# Reading a nanobody interface, one swap at a time

Our target was a TnsA endonuclease N-terminal domain-containing protein from Methylophaga.

Target sequence, possibly a single domain: MSEPARSIHKKGRKNVIGSFMSAKMQVLVEWESQIERDFMYYLEFDDDVRGYTSQPIRYRYTREDKYKYHFPDFEIFRYSTPKRKFVEIKPLHVTKKTEFIEKTAAIKAQMHTDGFDYSVVTDSQ

Starting nanobody, numbered sequentially rather than by an antibody scheme: QVQLQESGGGLVQAGGSLRLSCTTSGLSSSNYVHSWFRQAPGEEREFVGAINWDDGRTDYADSVKGRFTISRDNAKNTFYLQMNSLKTEDTAVYYCAATFSLYWRRPERYDYWGQGTQVTVSS

This is the structural model for those sequences.
């Protein structure tokens, strides 16, 4: 029953492939890609992960002197640090595109000034 | 160094109105959601309403919708809870809070809390 109070949702075809009951999130979680599934399993079995949540924030950042909004896929809560960490899930080939690299750099820079950690999780292919 | 301070609580007759204020300092990002919660004795903290600092969009619990209004004054770093048509069940300690989360109805997702102000609604 862990839904955001205001859900912002990328519209496209919903391709739920599978689900599992997350002990840490205490809800049935659906996944739409193998990368997402594998990442959530990793979080579920990592003893340092207290919990994780999907669609945690709407993040305003500046790029080319304009405000832009980004919605990270996950936030990770750890016992070992109070530092907030946000994660984007992307296939490896997408991460090599110039637009993605520049967008990611802008988000990381803004997040660093806010005291947040930001990373991109990919498949290893 | 982040501080939130409520003011404006007190005793009021049922059917009356009261306005609470929350003054904030040390919050450096416009990405915060600012909220009001309340807690009656022996009960859990209950969501009342929230405002997104950057665009002013609001969200209210069903129990107060239509009676309570949240607004903000960016120049004063203050947001308000206007409470109209008060009922005895509105009696509680009211807390302002701030979070950097889309899960703003959940008190466990809040980073910063005020000390609380008492509102008592007499019949």
């Amino acid at each position: 029953m862990s839904e955001p109070a205001r859900s912002i949702h990328k519209k496209g075809r919903k391709n739920v492939i599978g689900s599992f009951m997350s002990a840490k999130m205490q809800v049935l979680v659906e996944w739409e890609s193998q990368i997402e599934r594998d990442f959530m399993y990793y979080l579920e079995f990592d003893d340092d992960v207290r919990g994780y949540t999907s669609q945690p924030i709407r993040y305003r950042y500046t790029r080319e002197d304009k405000y832009k909004y980004h919605f990270p896929d996950f936030e990770i809560f750890r016992y070992s640090t109070p530092k907030r960490k946000f994660v984007e899930i992307k296939p490896l080939h997408v991460t090599k595109k110039t637009e993605f690299i520049e967008k990611t750099a802008a988000i990381k820079a803004q997040m660093h000034t806010d005291g947040f950690d930001y990373s991109v999780v990919t498949d290893s292919q | 160094q982040v501080q939130l301070q409520e003011s404006g609580g007190g005793l009021v007759q049922a059917g009356g109105s009261l306005r609470l204020s929350c003054t904030t300092s040390g919050l450096s990002s416009s990405n915060y959601v600012h909220s009001w919660f309340r807690q009656a004795p022996g009960e859990e903290r209950e969501f009342v309403g929230a405002i997104n600092w950057d665009d002013g969009r609001t969200d209210y619990a069903d129990s107060v919708k239509g009676r309570f209004t949240i607004s903000r004054d960016n120049a004063k770093n203050t947001f308000y809870l206007q409470m109209n048509s008060l009922k005895t069940e509105d009696t509680a300690v009211y807390y302002c809070a701030a979070t950097f989360s889309l899960y703003w109805r959940r008190p466990e997702r809040y980073d910063y809390w005020g000390q609380g102000t008492q509102v008592t609604v007499s019949s």

Every structure and binding effect here was predicted by computer, and none was measured.

## 1. p.Leu102Ile

We began in the binder's CDR3 loop, where Leu102 lay against target Pro56 and Ile57 and made backbone hydrogen bonds with Ala5 and Pro56. With isoleucine, predicted binding was far weaker, so the starting design remained the current lead. The model could not place this variant reliably. Branching right beside the backbone may have disturbed those bonds.

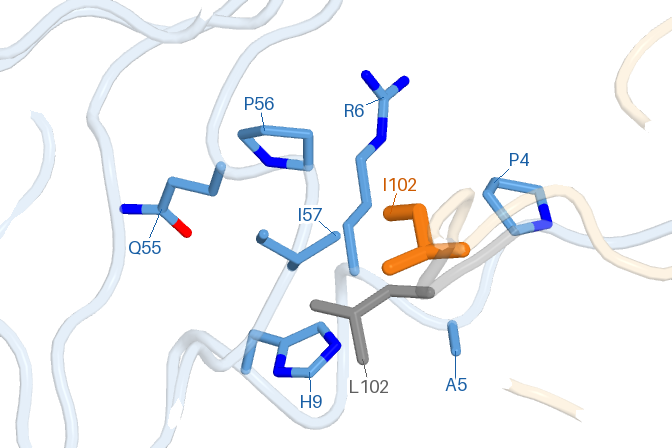
The p.Leu102Ile swap near target Ala5, Pro56 and Ile57, with the old side chain gray, the new one orange and target residues blue. In every panel, a dashed line is a polar contact in that particular model; the description keeps to bonds found in a majority of the models.

## 2. p.Trp104Tyr

Two positions along, binder Trp104 rested on target Ala5. Tyrosine was predicted to be neutral and was not kept. It touched target Ala5, Ile8 and His9 and hydrogen-bonded to Ser7, while binder Arg109 lost its bond to target Thr53. Perhaps the gains and losses cancelled.

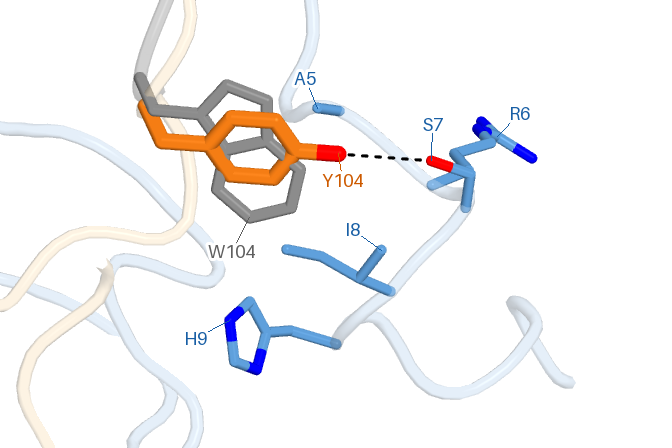
The p.Trp104Tyr swap with target Ala5, Ser7, Ile8 and His9.

## 3. p.Ser101Gly

Ser101, also in CDR3, only grazed target Pro56, Ile57 and Arg84. Glycine came out behind in the prediction, and serine stayed. No dependable complex emerged. Such faint contacts hardly explain the loss, though glycine may have loosened the loop.

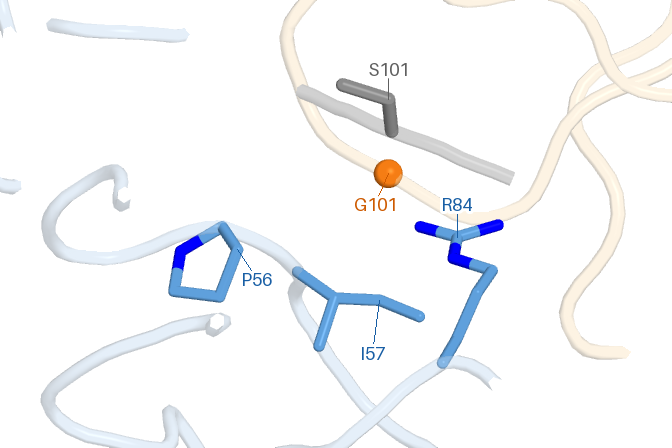
The p.Ser101Gly swap beside target Pro56, Ile57 and Arg84.

## 4. p.Phe100Met

Next door, binder Phe100 leaned on target Phe116, and its backbone hydrogen-bonded to Arg84. Methionine was predicted to be beneficial, giving us a new current lead. The backbone bond was gone, but Met100 touched target Ile57 and Tyr59 as well as Phe116. A flexible, nonpolar chain plausibly fitted this patch better than a rigid ring.

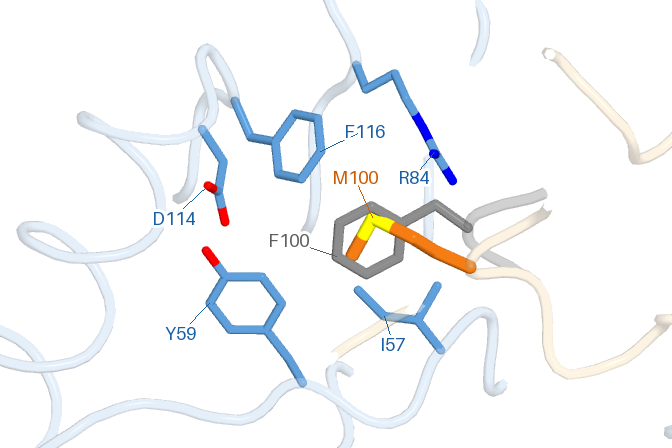
The p.Phe100Met swap among target Ile57, Tyr59, Arg84 and Phe116.

## 5. p.Leu102Phe

In the current lead, binder Leu102 retained its backbone bonds and nestled among target Ile8, Pro56, Ile57 and Phe71. Phenylalanine made the design much less likely to bind, by the model, and was dropped. Its placement was too uncertain to read, but the ring was probably too bulky here.

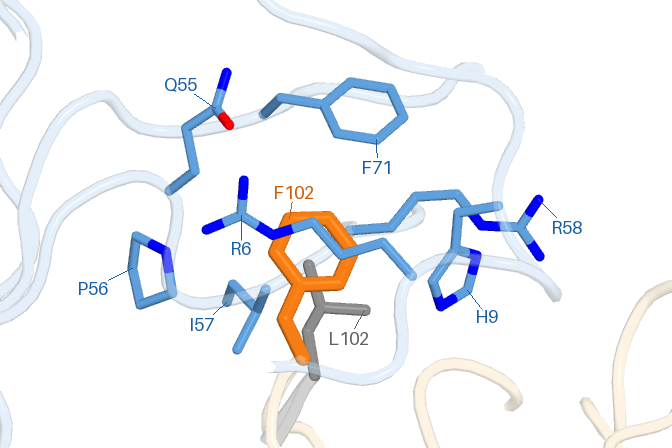
The p.Leu102Phe swap near target Pro56, Ile57 and Phe71.

## 6. p.Asp54Met

This step took us to CDR2. Binder Asp54 formed salt bridges with target Arg58 and Arg60, and touched and hydrogen-bonded to Tyr69. The swap was predicted to be strongly deleterious, so aspartate stayed. The model settled on no trustworthy arrangement. Methionine presumably could not replace a negative charge facing these arginines.

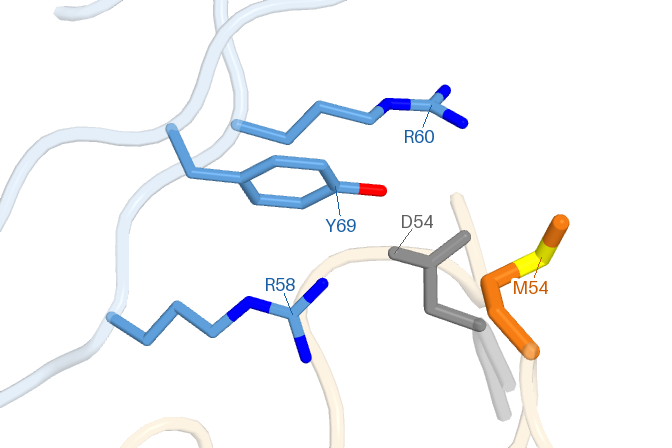
The p.Asp54Met swap with target Arg58, Arg60 and Tyr69.

## 7. p.Asp55Ser

Its neighbor, binder Asp55, also made a salt bridge with target Arg58. Predicted binding was weaker with serine, and the current lead stood. Ser55 merely brushed target Ile8. Binder Val33 and Asn52 gained contacts with that isoleucine, apparently too little to repay the lost charge pair.

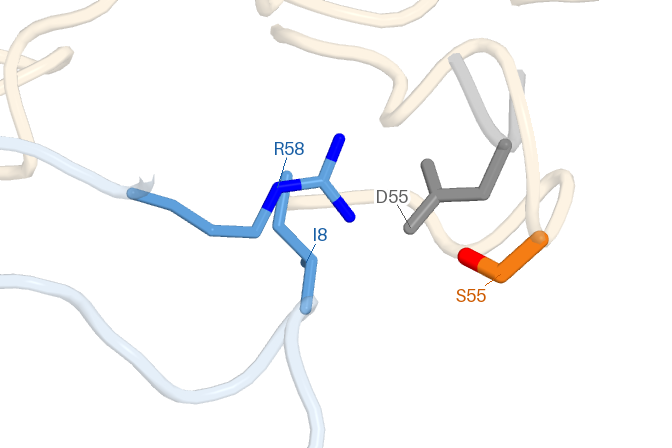
The p.Asp55Ser swap near target Ile8 and Arg58.

## 8. p.Leu102Asn

Back in CDR3, Leu102 still held target Ala5 and Pro56 through its backbone, amid Ile8, Pro56, Ile57 and Phe71. Asparagine came out ahead in the prediction and joined Met100 in the current lead.

Asn102 preserved the backbone bonds and added hydrogen bonds to the backbone of target Gln55 and Arg58. Binder Met100 shifted too, leaving target Ile57 and Tyr59 for Asp114 and the backbone bond to Arg84. Asparagine has roughly leucine's shape, and its amide likely satisfied polar groups that leucine could only cover.

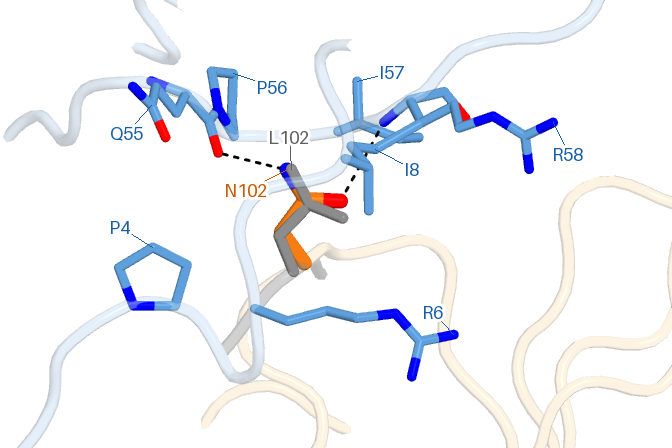
The p.Leu102Asn swap with target Gln55, Pro56, Ile57 and Arg58.

## 9. p.Met100Lys

Binder Met100 now sat against target Asp114 and Phe116, its backbone bonded to Arg84. Lysine fell far behind in the prediction and was discarded. Yet it kept the Arg84 and Phe116 contacts and formed a salt bridge with Asp114. Burying a charge may have cost more than that bridge returned. Binder Ser30 also lost its hydrogen bond to target Arg60.

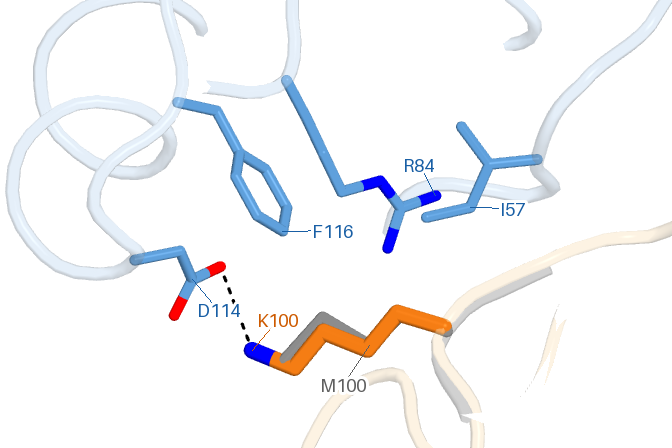
The p.Met100Lys swap beside target Arg84, Asp114 and Phe116.

## 10. p.Arg57Phe

In CDR2, binder Arg57 stood close to target Arg6, positive charge facing positive charge. With phenylalanine, predicted binding was stronger, and we carried the swap forward. The ring lay against Arg6, which also gained a salt bridge with binder Asp55. Removing the repulsion probably let that arginine settle into the interface.

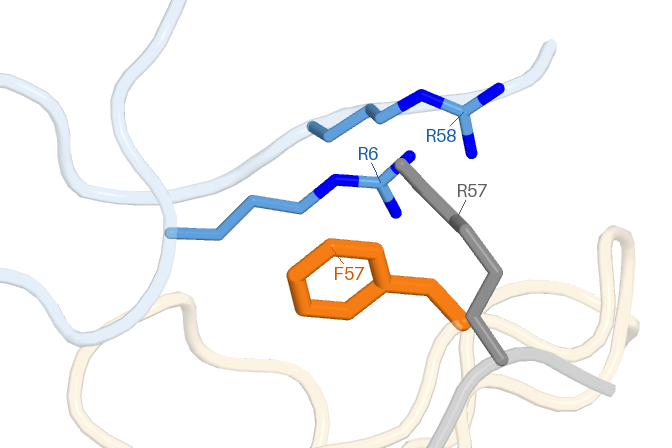
The p.Arg57Phe swap near target Arg6 and Arg58.

## 11. p.Tyr103Ala

Tyr103, in CDR3, spread across target Glu3, Pro4, Thr53 and Pro56 and hydrogen-bonded to the backbone of Ser54. By the model, the alanine variant was far less likely to bind, so tyrosine remained. No reliable binding geometry was found. A methyl group presumably could not span those separate stretches of the target.

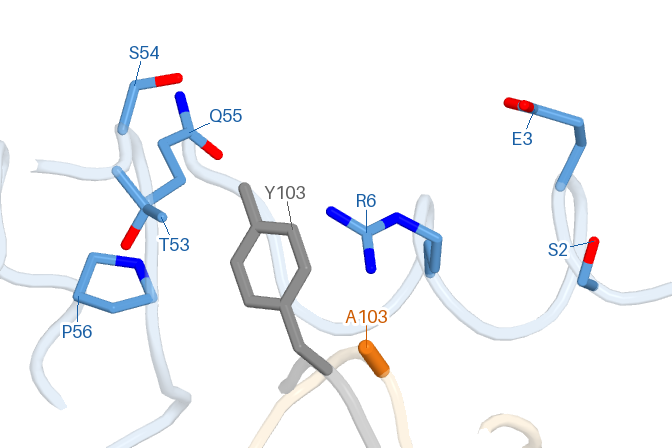
The p.Tyr103Ala swap with target Glu3, Thr53, Ser54 and Pro56.

## 12. p.Asn31Val

Over in CDR1, binder Asn31 touched target Tyr59 and Arg60 and hydrogen-bonded to the latter's backbone. Valine was predicted to be highly deleterious and went no further. The complex was too uncertain to inspect, but valine's side chain cannot hydrogen-bond, which may have mattered.

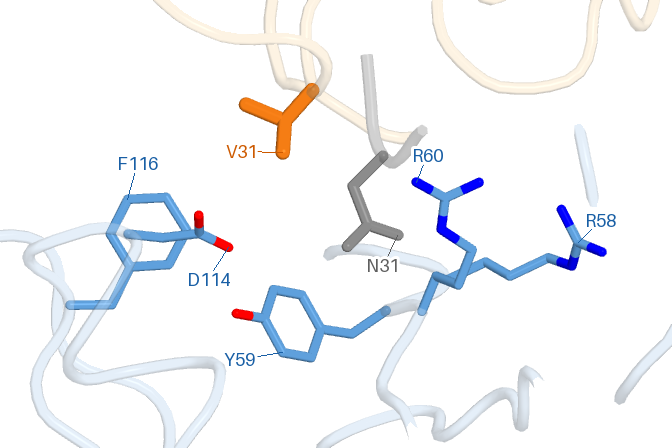
The p.Asn31Val swap beside target Tyr59 and Arg60.

## 13. p.Asn52Trp

Binder Asn52, in CDR2, hydrogen-bonded to target Arg6. Tryptophan weakened predicted binding, leaving the current lead unchanged. Binder Trp52 and Phe57 both met target His9, while Asp55 and Phe57 let go of Arg6. Binder Asn102 gained some contacts but lost its backbone bond to target Ala5. The large ring seemingly disrupted the network around Arg6.

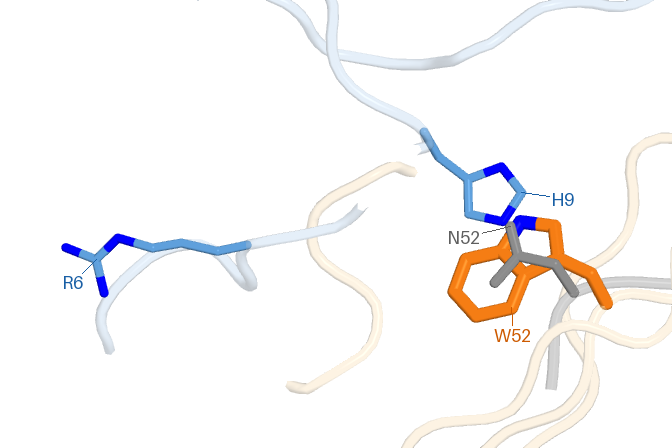
The p.Asn52Trp swap with target Arg6 and His9.

## 14. p.Phe57Trp

Nearby, binder Phe57 lay against target Arg6. Predicted binding was essentially unchanged with tryptophan, and we stayed with phenylalanine. The larger ring made the same contact, suggesting that either aromatic face could serve this arginine.

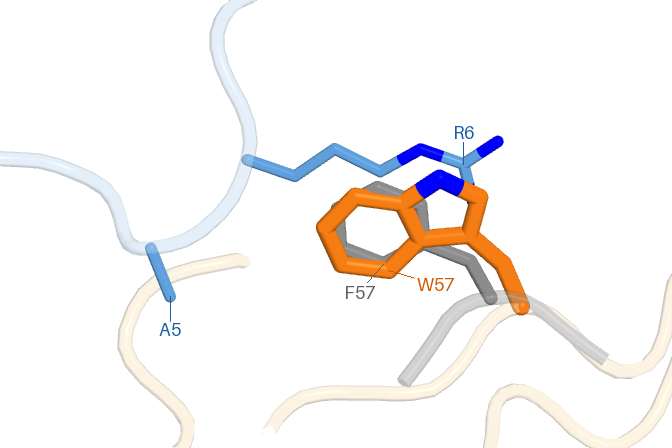
The p.Phe57Trp swap near target Ala5 and Arg6.

## 15. p.Asp54Tyr

At this step, binder Asp54 paired with target Arg58 and both touched and hydrogen-bonded to Tyr69. The tyrosine variant was less likely to bind, by the model, and was set aside. Tyr54 rested on target Arg60 instead, and binder Asn52 lost its bond to target Arg6. As with methionine, the missing negative charge was a likely cause.

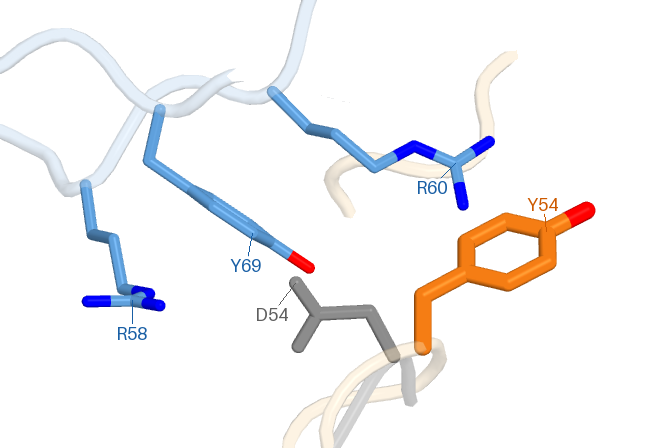
The p.Asp54Tyr swap among target Arg58, Arg60 and Tyr69.

## 16. p.Met100Phe

This swap restored the original residue where binder Met100 met target Arg84, Asp114 and Phe116. Predicted binding was much weaker, so methionine stayed. Phenylalanine had the same partners, although binder Asp54 lost its hydrogen bond to target Tyr69. The contacts explained little of so large a drop, but its direction agreed with step 4.

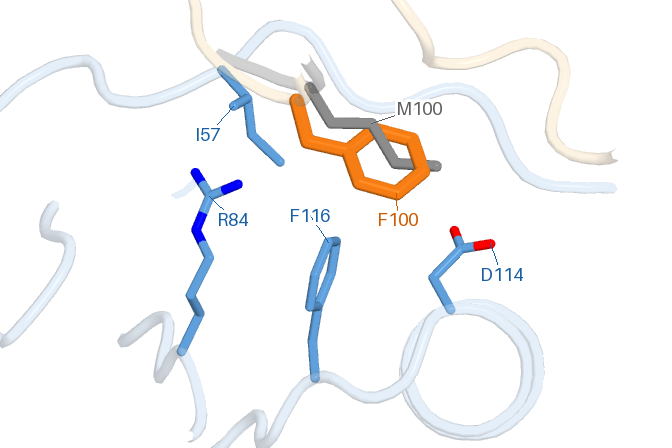
The p.Met100Phe swap with target Arg84, Asp114 and Phe116.

## 17. p.Asn102Thr

By now, binder Asn102 touched target Pro4, Arg6 and Pro56. Besides its backbone bonds with Ala5 and Pro56, it hydrogen-bonded to the backbone of Arg6 and Gln55. Threonine came out far behind in the prediction and was not adopted.

Thr102 kept the bonds to Ala5, Gln55 and Pro56 but lost Pro4 and Arg6. Binder Asn52 also released target Arg6, and binder Met100 parted from target Arg84 and Asp114. Like isoleucine, threonine branches beside the backbone, a shape this site seemed to dislike.

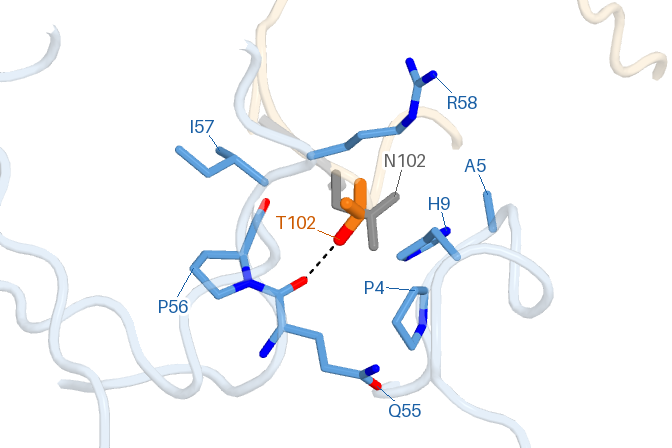
The p.Asn102Thr swap near target Pro4, Ala5, Gln55 and Pro56.

## 18. p.Arg106Thr

Binder Arg106, in CDR3, only skimmed target Ser2. The swap to threonine was predicted to make no real difference and was not retained. Thr106 was similarly distant, although binder Tyr103 gained contact with target Ser2. This position probably contributed little.

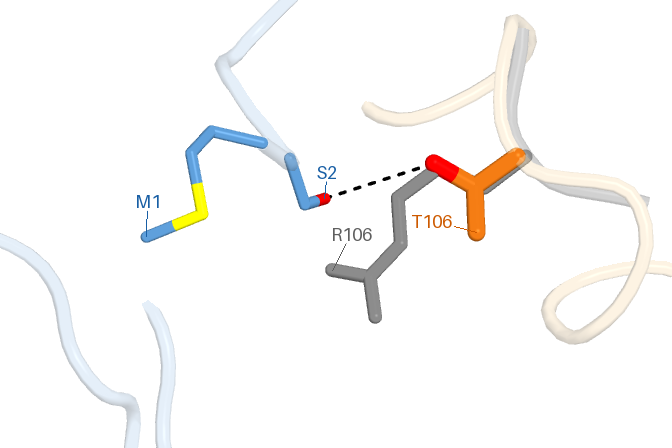
The p.Arg106Thr swap beside target Met1 and Ser2.

## What the predictions favored

The best design overall came from step 10 and carried p.Arg57Phe, p.Phe100Met and p.Leu102Asn. It came out far ahead of the start in the prediction, with a confidently modelled interface.

Final sequence: QVQLQESGGGLVQAGGSLRLSCTTSGLSSSNYVHSWFRQAPGEEREFVGAINWDDGFTDYADSVKGRFTISRDNAKNTFYLQMNSLKTEDTAVYYCAATMSNYWRRPERYDYWGQGTQVTVSS

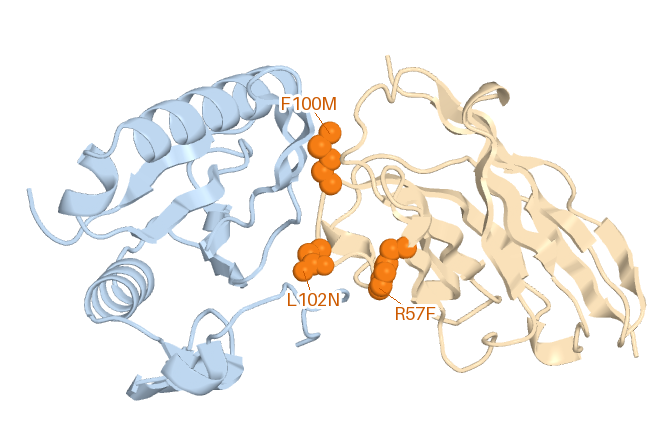
The whole final complex, with the target pale blue, the binder pale orange and side chains that differ from the start as orange spheres.

So what did this target want? In CDR3, the predictions favored flexible, uncharged methionine at binder position 100, against target Asp114 and Phe116. At 102 they preferred a compact amide that bonded to the target's backbone, and at 103 a tyrosine reaching from target Glu3 to Pro56. They disfavored lysine or phenylalanine at 100, glycine at 101, a ring or beta-branching at 102, and alanine at 103. Positions 104 and 106 tolerated the swaps tried.

The other loops faced the target's Arg6, Arg58 and Arg60. Here the predictions favored aspartates at binder positions 54 and 55, hydrogen-bonding asparagines at 31 and 52, and an aromatic ring at 57. They argued against removing either negative charge, putting valine at 31, crowding 52, or setting a positive charge beside target Arg6.